# Fitting a nanobody loop to PqqD

How does a flexible loop get a grip on a surface that is partly oily and partly polar? The site considered here offers exposed strand backbone, a patch of aliphatic side chains beside a helix, and a charged loop. A binder has to pair with the backbone and cover the patch without stranding polar groups away from water.

The target is PqqD, the pyrroloquinoline quinone biosynthesis peptide chaperone from Actinomycetes, and the binder is a nanobody. All structures and outcomes here are computed, so experiments could tell a different story.

Target sequence: MERPVLGRGVRLIYDKTRQTHVVLHPEGVLVPNRTAVSVLELCDGVTTVPGIAEALGATYAGVREEEVGAVLARLAENGVVRWT

Starting nanobody: QVQLVESGGGLVQAGGSLRLSCAASGNLGDYNIYGWYRQTPGSQRELVATITIRRRSGAGNTNYVDSVKGRFTISGDNAKNTVYLQMSSLKPEDTAVYYCNLLTSPEGSPISYEYWGQGTQVTVSS

Structure prediction before any mutation:
């Protein structure tokens, strides 16, 4: 049962200069795409991957749990999220 | 693991021209967005222009802030991993330190890595 949360020392903030969200990582700044931002905003360490897909489905059409899982796997590979 | 080096700055009279270069070295991804930013003392860094360059297809979309449209042109040389900012009809208010920015990622990645250059000074005198 996977419950994603931001990695240690990682923060998601809105950057007014870039007019987009950025991920502040201890080793630098990463820039997530729009889909990644939507997923990251739901990474609270409590919501499961199916729960995130369901929440996104309330706003977006065609949200699949498999696709959310793939985005999270890539974010985890980059140290942006971790699993609890 | 990526380094950006700007060059081409200097002192120029109003109405003159300069061409800035930004050379990237290191492990670039498949999808690269270069940006030129500028900063004056006491102000936040502001975006000037961007260009998207894909490893396989070369230069794509460009964008400019309104204050430089028609005067500045951003372009790229994919073979040299270098982008340029051609600045024409320069005004004293264009005086700033110009920084190269790179967002680089594998194709399809939800996240990009960001790099900055050291900056090059542009001074426009009347």
């Amino acid at each position: 049962m996977e419950r994603p949360v931001l990695g240690r020392g990682v923060r998601l903030i809105y950057d007014k200069t870039r007019q987009t969200h950025v991920v502040l990582h201890p080793e630098g700044v990463l820039v997530p795409n729009r889909t990644a931002v939507s997923v990251l905003e739901l990474c609270d360490g409590v919501t499961t991957v199916p729960g995130i897909a369901e929440a996104l489905g309330a706003t977006y059409a065609g949200v699949r749990e498999e696709e959310v899982g793939a985005v999270l796997a890539r974010l985890a590979e980059n140290g942006v999220v971790r699993w609890t | 693991q990526v380094q950006l080096v700007e060059s081409g700055g200097g002192l120029v009279q109003a109405g003159g021209s300069l061409r800035l270069s930004c050379a990237a070295s290191g492990n670039l991804g498949d999808y690269n967005i270069y940006g030129w930013y500028r900063q004056t003392p006491g102000s936040q860094r502001e975006l000037v222009a961007t260009i998207t360059i894909r490893r396989r297809s070369g230069a794509g979309n460009t964008n400019y802030v309104d204050s430089v449209k028609g005067r500045f042109t951003i372009s790229g040389d994919n073979a040299k991993n270098t982008v340029y900012l051609q600045m024409s009809s320069l005004k004293p208010e264009d005086t700033a330190v110009y920084y190269c920015n790179l967002l680089t990622s594998p194709e399809g990645s939800p996240i990009s890595y960001e790099y900055w250059g050291q900056g090059t000074q542009v001074t426009v005198s009347s």

Numbering runs sequentially along each chain, with no antibody scheme applied. At the start, the nanobody engages through its CDR3 loop. Its Pro110, Ser112 and Glu114 form backbone hydrogen bonds with target Asn33, Val31 and Val29, respectively, while its Ile111 sits in the aliphatic patch. Each round makes a swap in the parent sequence, meaning the best design so far.

Round 1. In the Tyr113Arg variant, predicted recognition of the target is better. The tyrosine lies against target Leu30 and hydrogen-bonds to Asn78, whereas the arginine only grazes Val29 and Leu30. The binder's Glu114 also loses its backbone bond to Val29, so the contacts do not explain the gain. Arg113 joins the parent sequence.

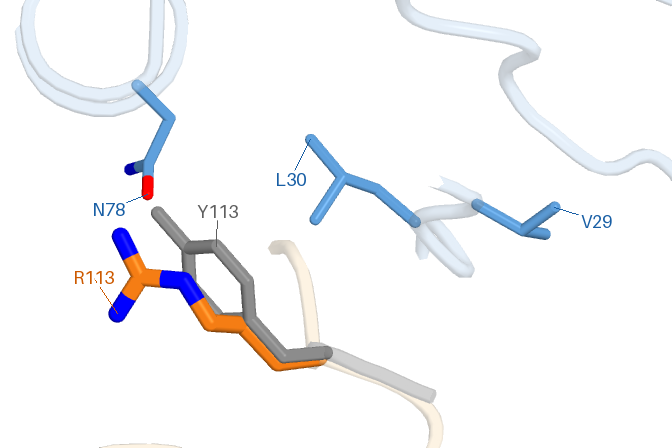
Tyr113Arg near target Val29, Leu30 and Asn78, with the old side chain gray, the new one orange and the target's residues blue. Dashes in these pictures mark polar contacts in a single prediction; only those that persist from model to model count as bonds in the text.

Round 2. Swap in Ile111Phe and the nanobody ends up a far weaker binder in the model. Isoleucine nestles among target Leu30, Pro32, Leu75 and Asn78, but with phenylalanine the complex cannot be placed reliably. A rigid aromatic ring is probably too bulky for this hollow, and the isoleucine stays.

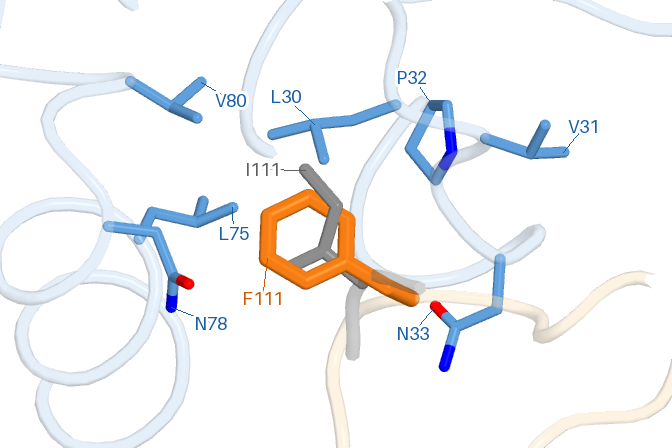
Ile111Phe with target Leu30, Val31, Pro32, Asn33, Leu75, Asn78 and Val80.

Round 3. Should Glu114Tyr be adopted, the target is expected to be held more weakly. Glutamate forms a salt bridge with target Arg18. Tyrosine instead hydrogen-bonds to Asp15, leans on Arg18, Val29 and Val31, and restores the backbone bond to Val29, while the binder's Ile111 picks up Val31. These additions may not repay the cost of housing a large ring and giving up the charge pair. Glu114 is retained.

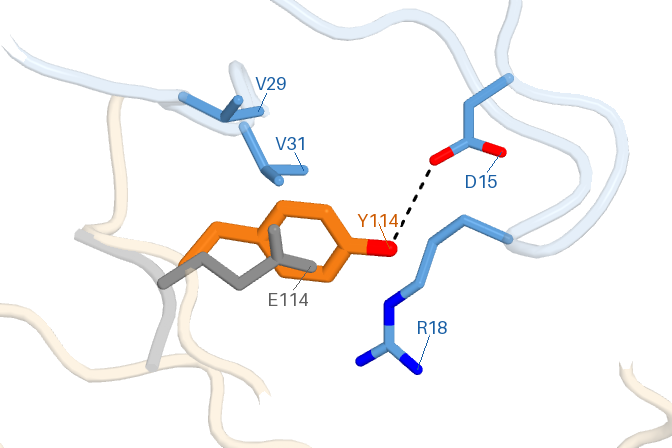
Glu114Tyr with target Asp15, Arg18, Val29 and Val31.

Round 4. Bearing the Ile111Asn substitution, the binder is predicted to bind much less strongly. Isoleucine's fit against target Leu30, Pro32, Leu75 and Asn78 gives way to an uncertain placement. Asparagine is similar in size but polar, and burying its amide among mostly hydrocarbon neighbours would likely be costly. The swap is dropped.

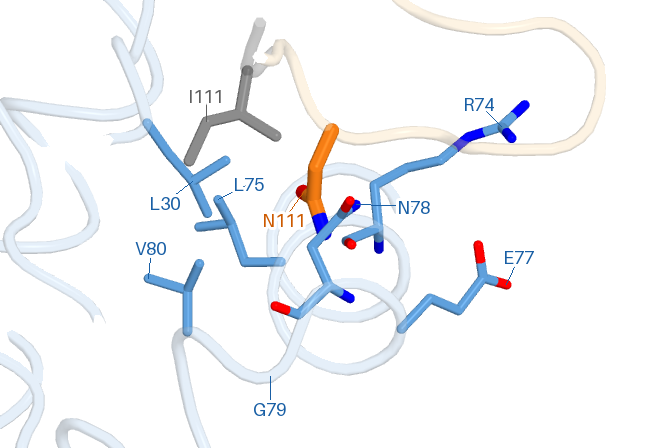
Ile111Asn, with the variant overlaid on the earlier design's pose, among target residues including Leu30, Leu75, Asn78 and Val80.

Round 5. Carrying Arg113Ile, the binder is computed to bind worse than the parent sequence. Isoleucine rests against target Leu30, which arginine only brushes, and the binder's Pro110 gains contact with Leu75. As with tyrosine, closer contact with Leu30 brings no advantage, hinting that this position rewards something besides hydrophobic packing. Arginine remains.

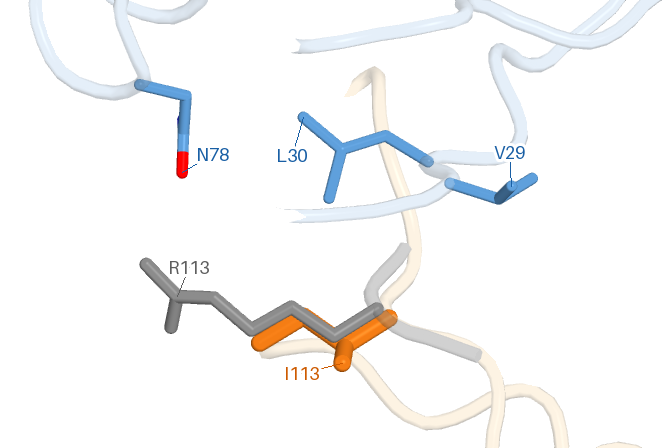
Arg113Ile beside target Val29, Leu30 and Asn78.

Round 6. In the Ser112Gln variant, modelled recognition of the target improves. Both residues make the same backbone hydrogen bond with target Val31. The difference appears further along the binder, where Glu114 regains its backbone bond to Val29 and settles against that residue. Glutamine may help the loop hold an extended, strand-like shape, and it is carried forward alongside Arg113.

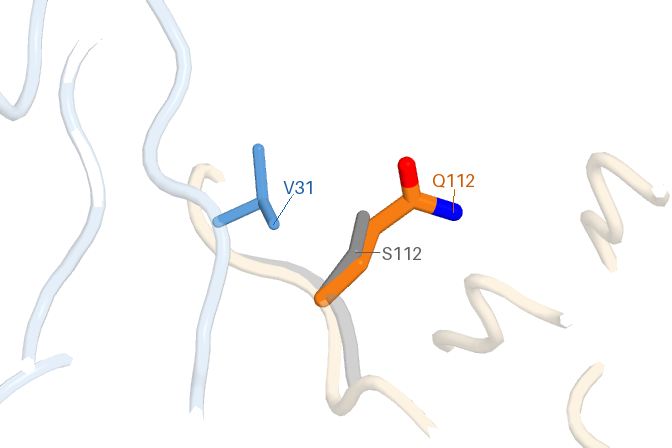
Ser112Gln next to target Val31.

Round 7. Swap in Ile111Phe again, now with Gln112 present, and the result is a much weaker predicted binder. Once more, isoleucine's seat among target Leu30, Pro32, Leu75 and Asn78 is replaced by no dependable arrangement. The new neighbour apparently makes no room for the ring, so the parent sequence stands.

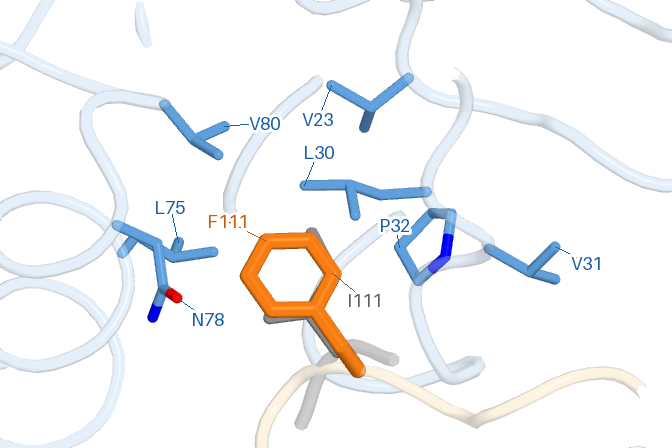
Ile111Phe in the Gln112 background, with target Val23, Leu30, Val31, Pro32, Leu75, Asn78 and Val80.

Round 8. Should Ile111Leu be adopted, the model expects the target to be held far more weakly. Leucine reaches the same target residues, Leu30, Pro32, Leu75 and Asn78, yet the binder's Glu114 loses both its backbone bond and its packing with Val29. Isoleucine branches at the beta carbon, which favors extended backbone, so moving the branch outward may disturb the strand pairing. Ile111 is kept.

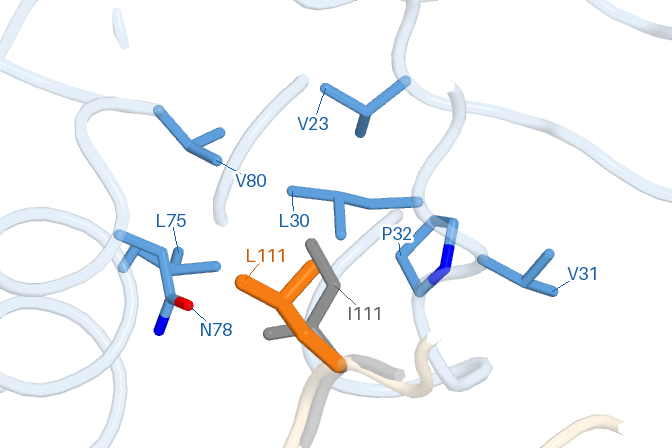
Ile111Leu among target Val23, Leu30, Val31, Pro32, Leu75, Asn78 and Val80.

Round 9. With the Pro110Leu substitution, predicted binding is much less strong. Leucine keeps proline's backbone bond to target Asn33 and its contacts with the helix residues Val71 and Arg74, so the contacts offer no explanation. Proline's ring restricts the backbone and may preshape the loop in a way leucine cannot. The proline stays.

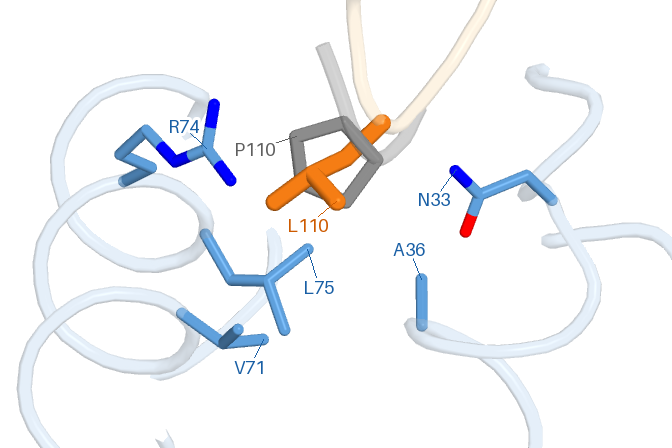
Pro110Leu with target Asn33, Ala36, Val71, Arg74 and Leu75.

Round 10. Carrying Arg113Val, the binder fares far worse than the parent sequence in predicted binding. Arginine by now lies against target Leu30, while valine makes no lasting contact. Elsewhere in the binder, Pro110 gains Leu75 but Glu114 stops nestling against Val29. Valine may lack both the reach and the polar tip that suit this spot, and it is discarded.

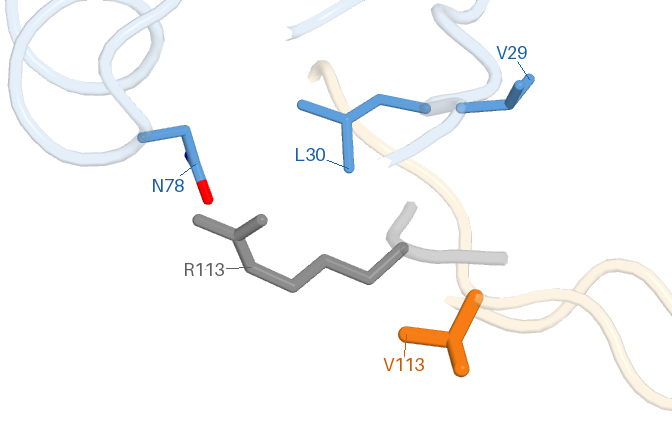
Arg113Val near target Val29, Leu30 and Asn78.

Round 11. In the Arg113Ser variant, computed recognition of the target is much poorer. Serine only skims target Val29 and Leu30, where arginine rests on Leu30, and the binder's Glu114 trades its packing on Val29 for Val31. Polarity alone seems insufficient, which points to arginine's length, its charge or both. Arg113 holds its place.

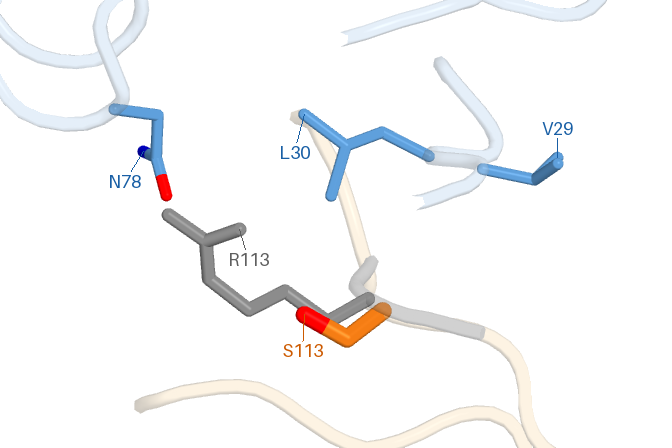
Arg113Ser near target Val29, Leu30 and Asn78.

Round 12. Swap in Glu114Lys and the nanobody becomes, by prediction, a far weaker binder. Glutamate pairs with target Arg18 and holds Val29 through backbone bonding and packing, but the lysine variant has no trustworthy docking. A long, positive side chain would plausibly be repelled by Arg18. The swap is not kept.

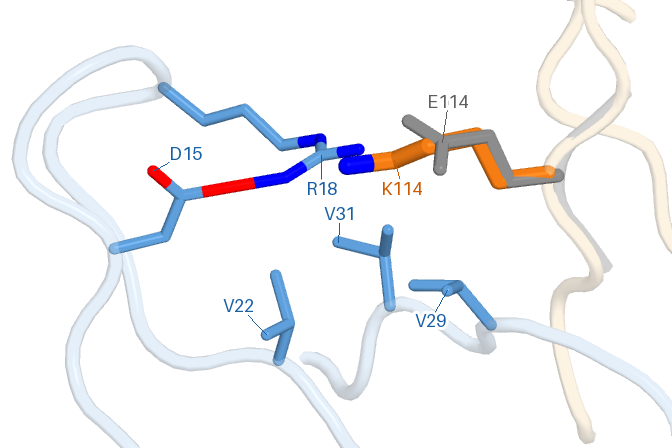
Glu114Lys, with the variant overlaid on the earlier design's pose, near target Asp15, Arg18, Val22, Val29 and Val31.

Round 13. Should Glu114Ala be adopted, the target is predicted to be held far more tightly. Alanine gives up the salt bridge with target Arg18 but keeps the backbone bond and packing with Val29. The nanobody's framework also gains contacts: Gln44 meets target Lys16, and Trp116 meets Thr17 and Arg18. A small side chain seems to let this target loop approach, an opportunity that the larger glutamate, tyrosine and lysine may deny. Ala114 enters the parent sequence.

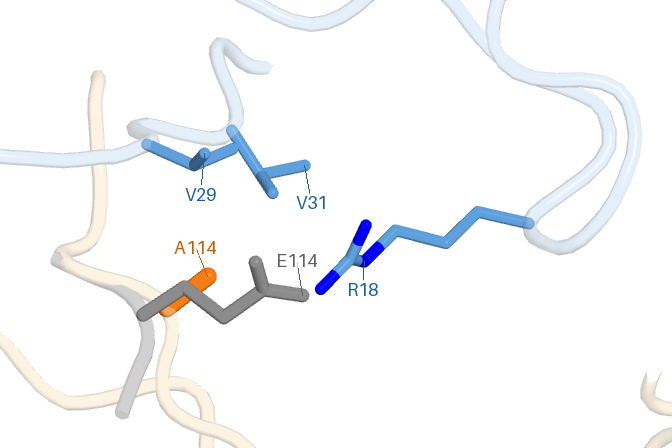
Glu114Ala with target Arg18, Val29 and Val31.

Round 14. Bearing Pro110Ser, the binder is modelled to bind much less strongly. Proline bonds to the backbone of target Asn33 and touches Val71 and Arg74, while serine keeps no consistent contact. The nanobody moves on the target, and its Ile111 loses Asn78. Together with the leucine result, this suggests that proline's rigidity matters, and Pro110 is retained.

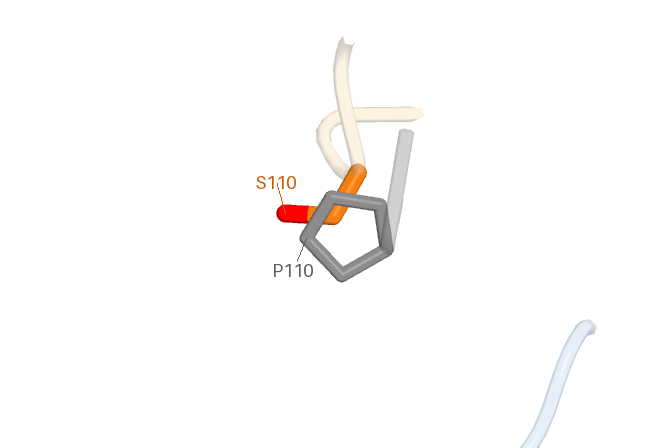
Pro110Ser, with the old binder overlaid on the new pose and no target residue close enough to be drawn.

Round 15. Carrying Leu103His, the binder is expected to bind far worse than the parent sequence. Leucine, earlier in CDR3, covers target Val31, whereas histidine leaves it and makes only glancing contact with Arg18. A polar ring is probably a poor partner for valine's methyl groups. Leucine remains.

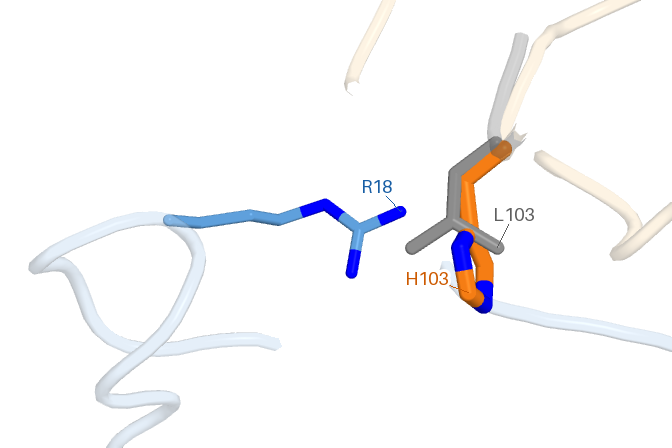
Leu103His near target Arg18, with the old binder overlaid on the new pose.

Round 16. In the Ile111Met variant, predicted recognition of the target is far poorer. Methionine keeps target Leu30, Pro32 and Leu75 and reaches Val23, but loses Asn78. The binder's Gln44 also parts from target Lys16, and its Pro110 from Val71. A flexible, unbranched chain may anchor the loop less precisely, again suggesting that shape matters as well as oiliness. Ile111 stays.

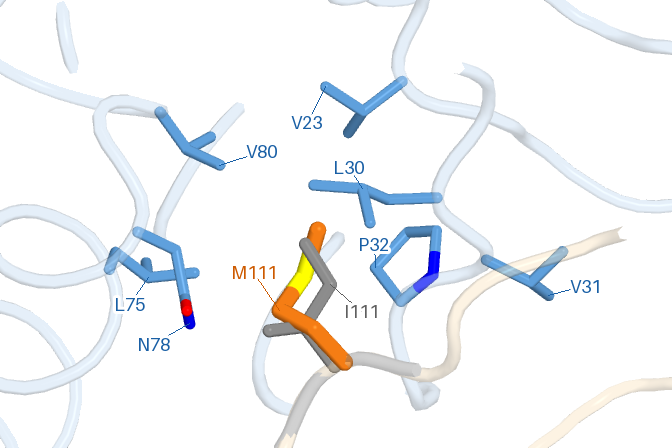
Ile111Met among target Val23, Leu30, Val31, Pro32, Leu75, Asn78 and Val80.

The best design overall is the one from round 13, which carries Ser112Gln/Tyr113Arg/Glu114Ala. It is predicted to bind far better than the starting nanobody, and its interface is modelled with confidence.

Final nanobody: QVQLVESGGGLVQAGGSLRLSCAASGNLGDYNIYGWYRQTPGSQRELVATITIRRRSGAGNTNYVDSVKGRFTISGDNAKNTVYLQMSSLKPEDTAVYYCNLLTSPEGSPIQRAYWGQGTQVTVSS

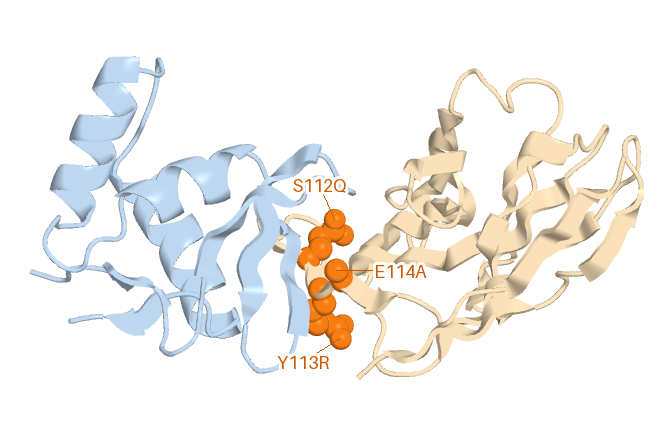
The whole final complex, with the target pale blue, the binder pale orange and the side chains that differ from the start as orange spheres.

So what does PqqD want from a binder? The predictions favor an extended CDR3 whose positions 110, 112 and 114 pair with the backbone of target Asn33, Val31 and Val29. They favor a rigid proline at binder position 110, against target Val71 and Arg74, and a beta-branched isoleucine at 111, among Leu30, Pro32, Leu75 and Asn78. On the binder, glutamine is preferred to serine at 112, a long, charged arginine suits 113, and a hydrophobic leucine at 103 covers target Val31. A small alanine at 114 is favored even over a salt bridge, with the framework's Tyr37, Gln44 and Trp116 meeting the target loop from Lys16 to Arg18.

The predictions discourage trading away Pro110, placing aromatic, polar or differently shaped hydrophobic residues at 111, and using shorter side chains or tyrosine at 113. They also disfavor a polar ring at 103, and bulk or positive charge at 114.